Sequence variants of a minibinder against an Imm33-like domain-containing protein

The target is a bacterial Imm33-like domain-containing protein.

Target sequence: MDLTNKIEITQREVCADYGAIYCPSPFENIIGISAQVKKGEEPIHGLRHPLSEGTNGWYVWAGEYSEDPDFFKPIHTEHIMDLYPSILKFLGLPPGWRFLKAHGYEDVWYDGELLKV

Starting binder sequence: RKLGMTPEEIREEHVKKPEYVVKKLLRRFKKRRLKIQKEIFGTPEAVDEFVEKYKDMSDEEFRAIAEELGKKYGFPKKDVFTLFVLLEKRAQQ

Predicted starting complex, target first:
């Protein structure tokens, strides 16, 4: 089984566990990620905003949200495999879904506020 | 779209274009967490006392307390759990 198929299977399993439909995150598309995730800070949060041109809608951060104008940095989704493999499984969740991950705990839930424009 | 942008600038615009909406949501999430903190603990001193006790809790106890307090005060356990983890990280500084 190649790596792409393993990733999709894992993402579909997460979706099934929480009652979500599977919504892929193409590797060439952009997500926003905070520097604190690279630094290993916790908790790691993710939310999926409605899809827009060139992004998967994902915003991922660690610790407290900051008002820094450059808090979210763009990366291609493919880099998540190498840099942040522990969150890759959540990236199949559809818009409106959130995840939280800390050492010894993780959870996933739907938040309709994310879809209100 | 803006013409003449480098690949890096295009990527940053795609992230920053919805940024206002995301920032507004994150401010609301933080405001909600601060409300939860005030309703559960009431005072900064009660928060500090809880943080000292948290160091002795197992992951199972932590999740159970978050669920119990969420039910008692009408908050989702995820919001209470997020608050507790953030308080723990603050205490480690």
């Amino acid at each position: 089984m190649d790596l792409t198929n393993k990733i999709e299977i894992t993402q579909r399993e997460v979706c099934a566990d929480y009652g979500a439909i599977y919504c892929p995150s193409p590797f060439e598309n952009i997500i926003g990620i905070s520097a604190q995730v690279k630094k290993g800070e916790e908790p790691i949060h993710g939310l999926r905003h409605p899809l827009s041109e060139g992004t998967n809608g994902w915003y991922v951060w660690a610790g407290e949200y900051s008002e820094d104008p450059d808090f979210f940095k763009p990366i291609h989704t493919e880099h998540i495999m190498d840099l942040y493999p522990s969150i890759l499984k959540f990236l199949g969740l559809p818009p409106g879904w959130r995840f939280l991950k800390a050492h010894g705990y993780e959870d996933v839930w739907y938040d309709g506020e994310l879809l209100k424009v | 779209r803006k013409l003449g942008m480098t690949p890096e600038e295009i990527r940053e615009e795609h992230v920053k274009k919805p940024e206002y909406v995301v920032k507004k949501l994150l401010r609301r999430f933080k405001k909600r967490r601060l409300k939860i903190q005030k309703e559960i603990f009431g005072t900064p001193e009660a928060v500090d006392e809880f943080v000292e006790k948290y160091k002795d809790m197992s992951d199972e106890e932590f999740r159970a307390i978050a669920e119990e307090l969420g039910k008692k005060y009408g908050f989702p356990k995820k919001d209470v759990f997020t608050l507790f983890v953030l308080l723990e990280k603050r205490a480690q500084q």

All structures here, and the binding outcomes drawn from them, are computed rather than measured.

In the starting binder, the first baseline, E12 in helix 1 rests on target P74, and loop residue E19 grazes target Y59 and P69. With E12→I and E19→L, would the complex be more or less stable?

Prediction: About equally stable, so the baseline stays. I12 still meets target P74, and L19 only brushes target Y59. Neither hydrophobic side chain appears to find much new surface to bury.

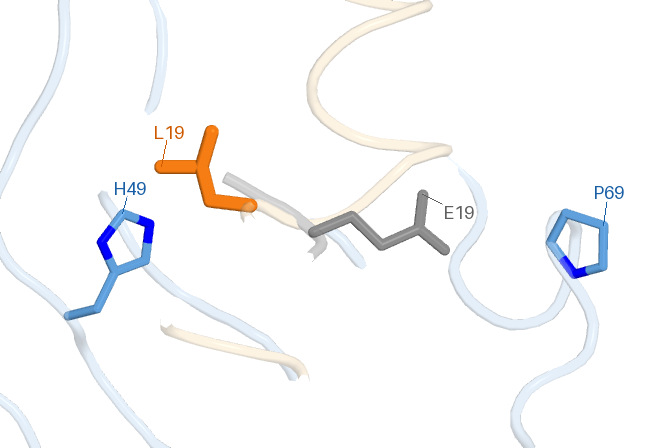
E19→L near target H49 and P69, with the old side chain gray, the new one orange and target residues blue. These views use one predicted model apiece and draw its polar contacts as dashes; the text goes by what most predictions agree on, which may be fewer bonds.

Binder F29, in helix 2, lies against target R98. Is F29→D worth making?

Prediction: Probably, yes. A large gain in binding is expected, and this variant becomes the baseline. D29 forms a salt bridge with target R98. Pairing with that positive charge likely outweighs both the loss of the ring and the like charge of nearby target D111.

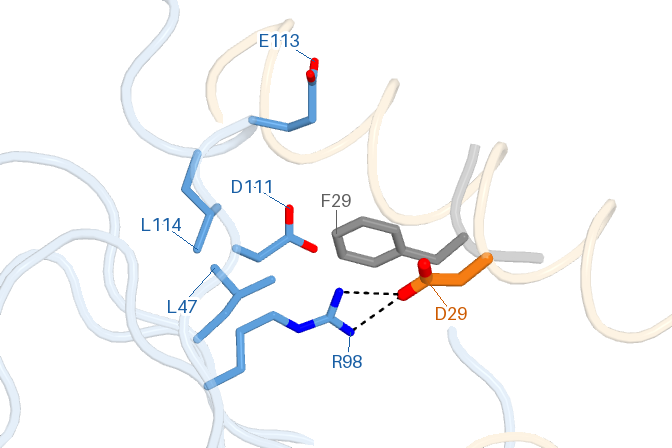
F29→D with target L47, R98, D111, E113 and L114.

Binder F62, in helix 4, touches target H103. Could F62→L cost the binder some of its grip?

Prediction: Yes, the modelled grip loosens, and the baseline keeps F62. L62 has no lasting target contact, and binder R63 loses its hydrogen bond to the backbone of target H103. The cost may come through such changes in neighbouring residues.

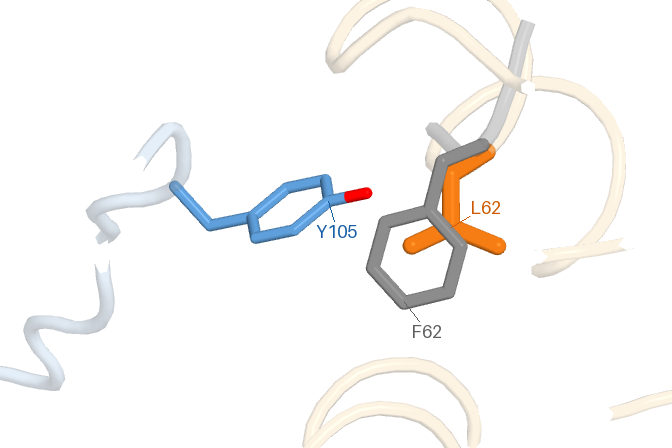
F62→L near target Y105, with the old binder laid onto the new pose.

Binder P18, in the loop after helix 1, sits against target Y59 and F72. Can P18→D be ordered without fear of losing binding?

Prediction: Yes, binding is expected to hold steady, and the baseline is unchanged. D18 touches target H49 and Y59 and hydrogen-bonds to target S52. Binder V15, however, leaves target I31 and P74, so gains and losses may cancel.

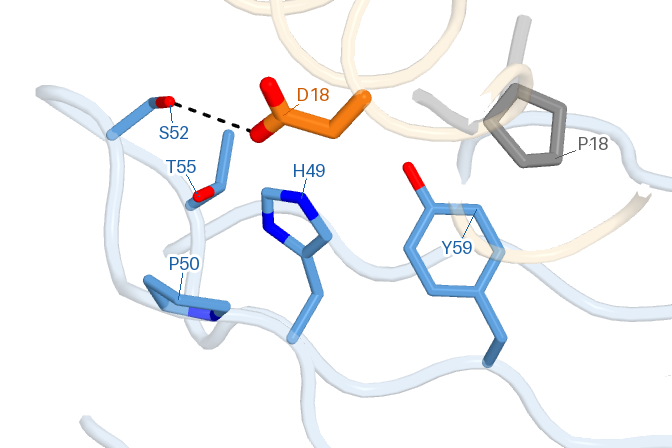
P18→D near target H49, S52 and Y59, with the old binder laid onto the new pose.

Binder K78, in helix 5, lies along target D107 and W109. Is the K78→M variant better, worse or a tie?

Prediction: Worse, so the mutation is dropped. M78 keeps the contact with target W109 but loses target D107. Methionine offers a similar flexible chain without the charge, which suggests that a positive group matters beside this aspartate.

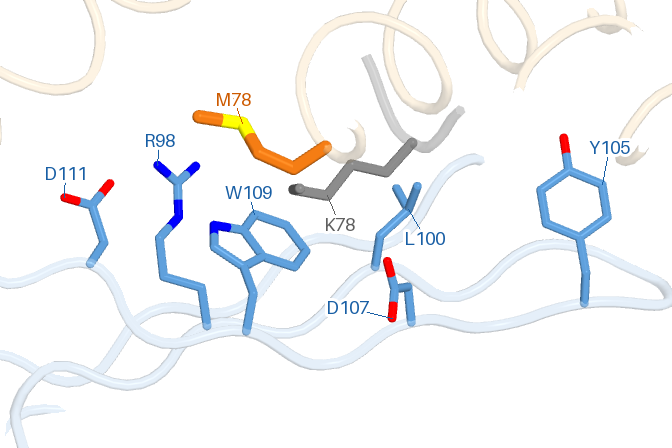
K78→M with target residues including Y105, D107 and W109.

Binder L25, in helix 2, contacts target D111, E113 and L114, while binder D59, in helix 4, hydrogen-bonds to target H103. Would L25→Y with D59→L make the complex more or less stable?

Prediction: Less stable, and neither mutation is kept. Y25 adds contacts with target L47 and R98 and hydrogen-bonds to target R98 and D111. L59 trades target H103 for Y105. The pose shifts, and helix 1 loses contacts. The bulky tyrosine or the lost hydrogen bond at position 59 could be responsible; this variant cannot separate them.

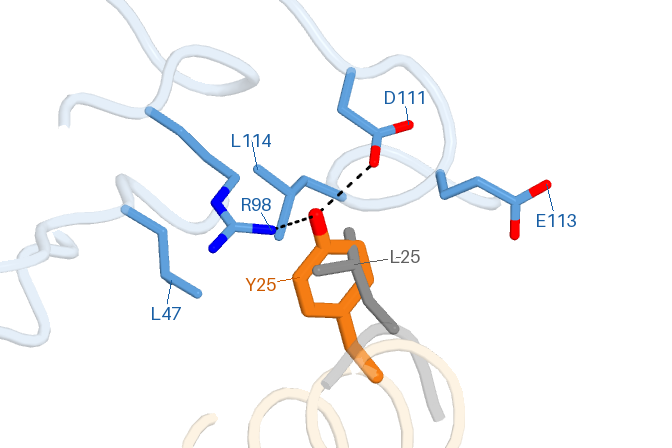
L25→Y with target L47, R98, D111, E113 and L114.

Binder L25 again starts against target D111, E113 and L114, and binder F81, in helix 5, meets target A102, H103 and Y105. Is L25→I with F81→L worth making?

Prediction: Probably not; binding is predicted to fall, so the baseline stands. I25 loses target D111, and L81 retains only target Y105. Earlier branching at position 25 and a smaller side chain at 81 may both cover the surface less well, though their shares of the loss are unknown.

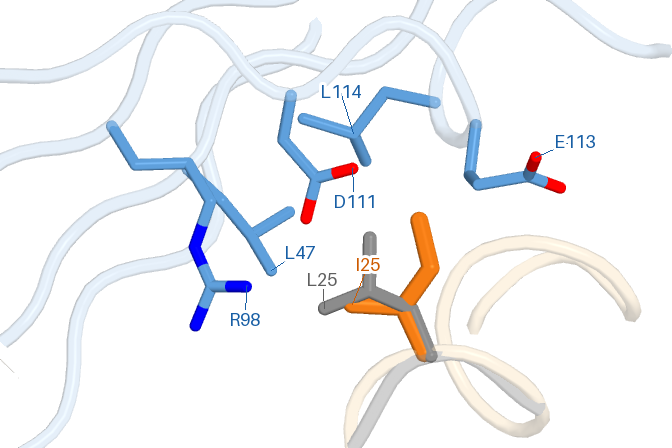
L25→I with target L47, R98, D111, E113 and L114.

In helix 4 of the baseline, F62 still rests on target H103. Could F62→R weaken the binder's hold?

Prediction: No, the computed hold tightens, and this variant becomes the baseline. R62 makes no steady target contact, while binder R63 moves its hydrogen bond from the backbone of target H103 to that of G104. Leucine also gives up the H103 contact yet fares worse, so direct contacts do not explain the gain. Added positive charge near an acidic target may help.

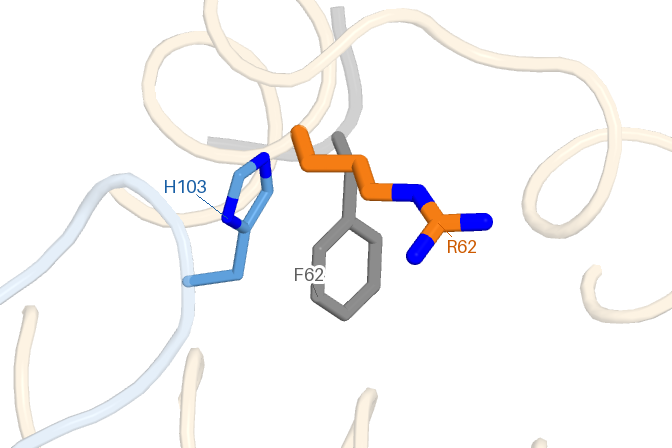
F62→R beside target H103.

In helix 2, binder L25 touches target L114, and binder D29 pairs with target R98. Can L25→D with D29→Y be ordered without risk to binding?

Prediction: No, binding is expected to drop sharply, and both mutations are discarded. No reliable pose emerges, so the new contacts are unknown. Plausibly, the pair removes the salt bridge while putting a negative charge near target D111 and E113, but neither mutation can be blamed alone.

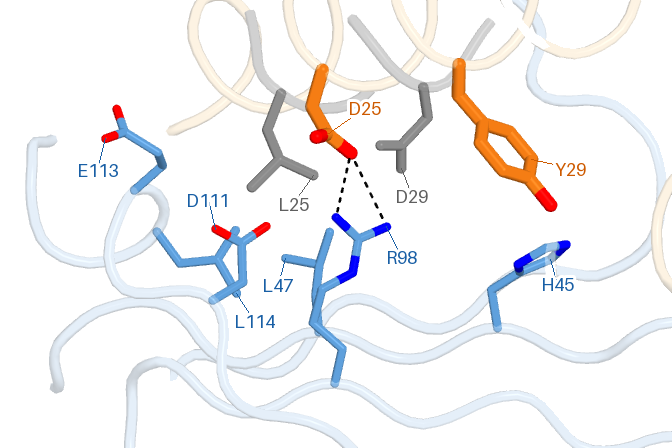
L25→D and D29→Y with target residues including R98, D111, E113 and L114.

Binder V15, in helix 1, sits among target I30, I31, T55 and P74, and binder E19, in the loop, touches target H49. Does V15→Y with E19→T rate as better, worse or a tie?

Prediction: A tie, leaving the baseline as it is. Y15 hydrogen-bonds to the backbone of target I30 and reaches target G32 and Y59, but loses target P74. T19 hydrogen-bonds to target H49. The new bonds may only repay the cost of taking polar groups out of water.

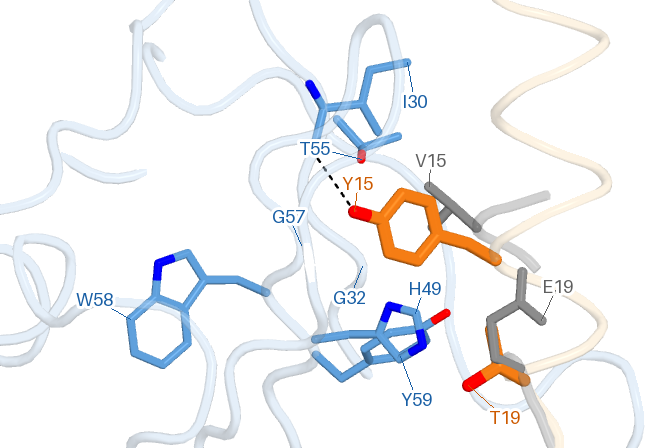
V15→Y and E19→T with target residues including I30, G32, H49 and Y59.

Binder R11, in helix 1, lies against target E53 and G54, and binder K78, in helix 5, against target D107 and W109. If R11→G and K78→R go in, is the complex more or less stable?

Prediction: More stable, and both mutations join the baseline. G11 only skims the target. R78 keeps target W109, forms a salt bridge with target D107 and gains packing and a backbone hydrogen bond with target Y105. Arginine's broad, charged end is a plausible source of the gain, consistent with the methionine result, but neither mutation is tested alone.

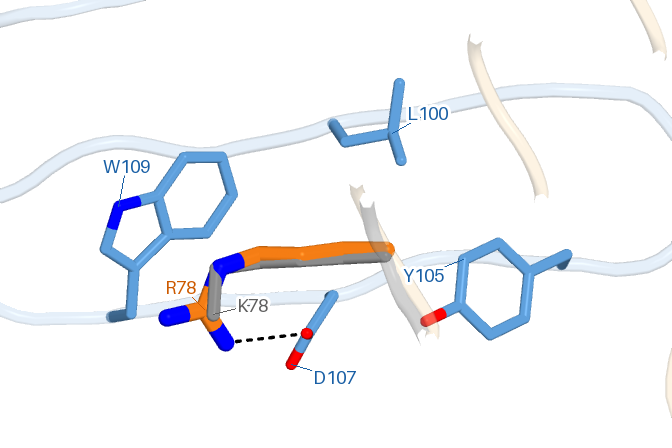
K78→R with target L100, Y105, D107 and W109.

Binder P7, in helix 1, hardly reaches target E53 and G54. Is P7→L worthwhile?

Prediction: Not for binding; no change is expected, and P7 stays. L7 settles against target E53 and G54, but binder I10 loses its contact with target E53. This polar loop probably offers leucine little hydrophobic surface.

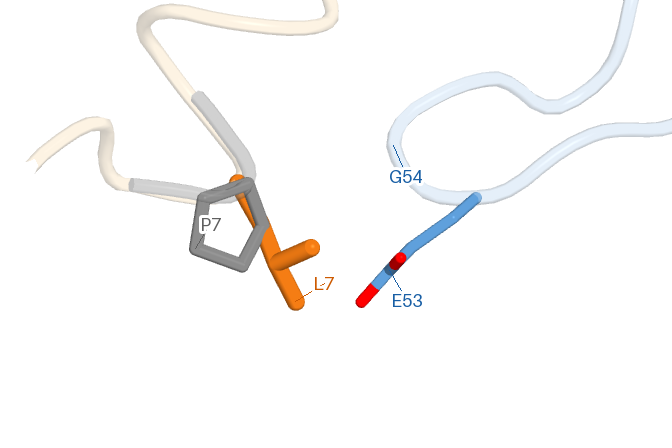
P7→L beside target E53 and G54.

Binder H14, in helix 1, hydrogen-bonds to target S52, touches target T55 and has a backbone hydrogen bond with target Y59. Binder E19, in the loop, rests on target H49. Could H14→V with E19→L cost some grip?

Prediction: No, the modelled grip stays as before, as does the baseline. V14 meets target I30 and G54, and L19 meets target Y59 and F72. Binder V15 now supplies a backbone hydrogen bond to target Y59, so the region seems to exchange one set of contacts for a comparable one.

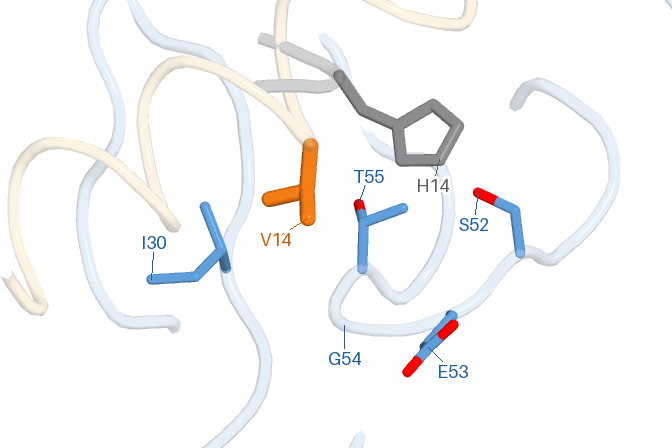
H14→V with target I30, S52, E53, G54 and T55.

Binder G11, in helix 1, lightly brushes target I30, E53, G54 and T55, and binder K77, in helix 5, leans on target Y105. Is G11→A with K77→A safe to order without losing binding?

Prediction: Yes, binding is predicted to hold, though neither mutation is carried forward. A11 fits against target I30 and G54, while A77 scarcely reaches target Y105. A small gain may offset a small loss, or both positions may matter little.

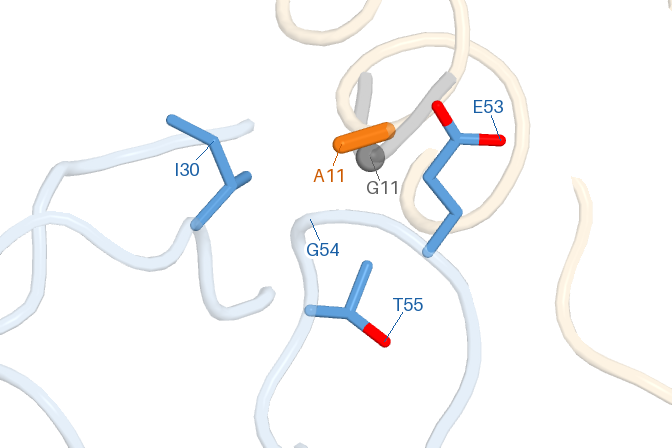
G11→A with target I30, E53, G54 and T55.

Binder K23, in helix 2, grazes target Y65, and binder L86, in helix 5, covers target P43, G63 and E64. Which label fits K23→Q with L86→A: better, worse or tie?

Prediction: Tie, and the baseline remains. Q23 is as loosely placed against target Y65 as the lysine, and A86 keeps only target E64. The leucine's extra contacts appear dispensable, at least in this pairing.

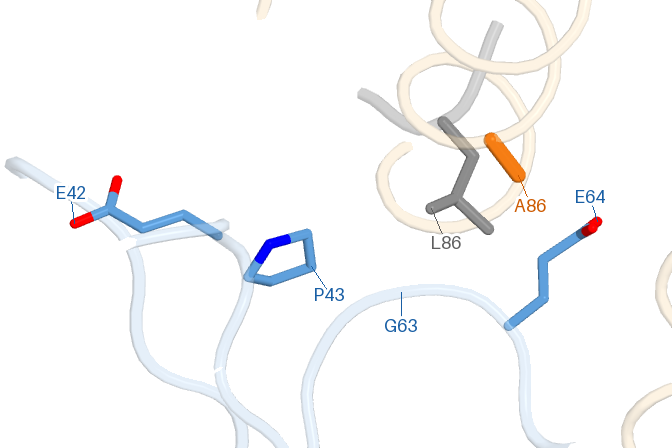
L86→A with target E42, P43, G63 and E64.

Binder L26, in helix 2, nestles among target L47, W61, Y65 and F72. Would L26→V leave the complex more or less stable?

Prediction: About equally stable, so L26 is retained. V26 touches target W61 and Y65, while binder P18 picks up target F72. A smaller hydrophobic side chain seems sufficient for this largely aromatic patch.

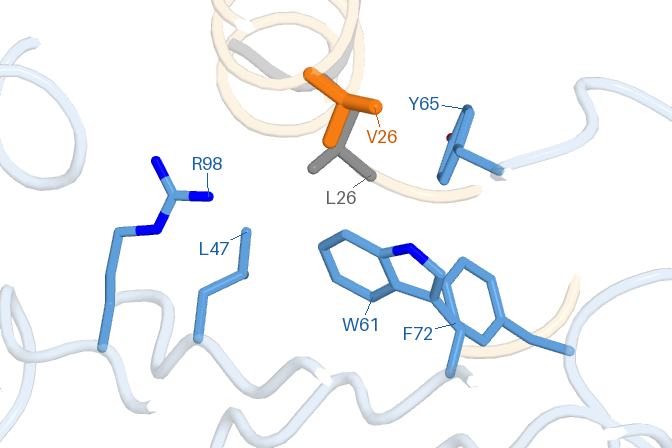
L26→V with target residues including L47, W61, Y65 and F72.

Binder Y20, in helix 2, has no persistent contact with the target. Is Y20→K worth making?

Prediction: Not for binding, which is expected to stay the same; the baseline keeps Y20. K20 does not engage the target either, which probably explains why such different side chains rank alike.

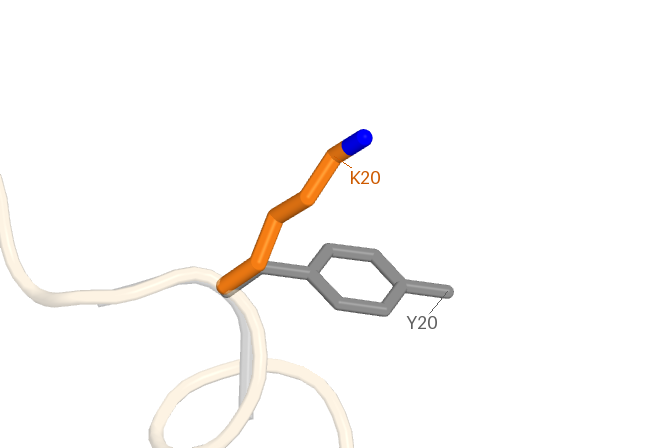
Y20→K, with no target residue close enough to be drawn.

The best design overall carries R11→G, F29→D, F62→R and K78→R. Its predicted binding is far better than that of the start, and its interface is modelled with confidence.

Final binder sequence: RKLGMTPEEIGEEHVKKPEYVVKKLLRRDKKRRLKIQKEIFGTPEAVDEFVEKYKDMSDEERRAIAEELGKKYGFPKRDVFTLFVLLEKRAQQ

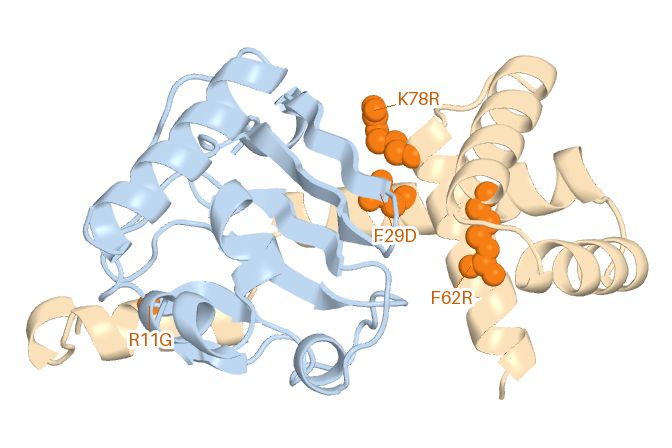
The whole final complex, with the target pale blue, the binder pale orange and side chains that differ from the start as orange spheres.

The predictions favor a binder that matches the target's charges around a hydrophobic contact surface. The clearest preference is aspartate at binder position 29, opposite target R98. Position 78 favors a positive side chain beside target D107 and W109, although the gain with arginine is seen only alongside glycine at 11. At position 62, arginine ranks above phenylalanine and leucine below it, for reasons the contacts leave unclear.

For packing, the predictions favor keeping binder L25 against target L114, binder F81 against target Y105, and leucine or valine at binder position 26 against target W61 and Y65. Binder positions 7, 12, 14, 15, 18 and 19 accept the substitutions tried, but extra hydrophobic bulk or hydrogen bonds there bring no computed gain. The changes to avoid are methionine at 78, leucine at 62, and the pairs that replace L25 together with D29, D59 or F81, where the cost of each single mutation remains unresolved.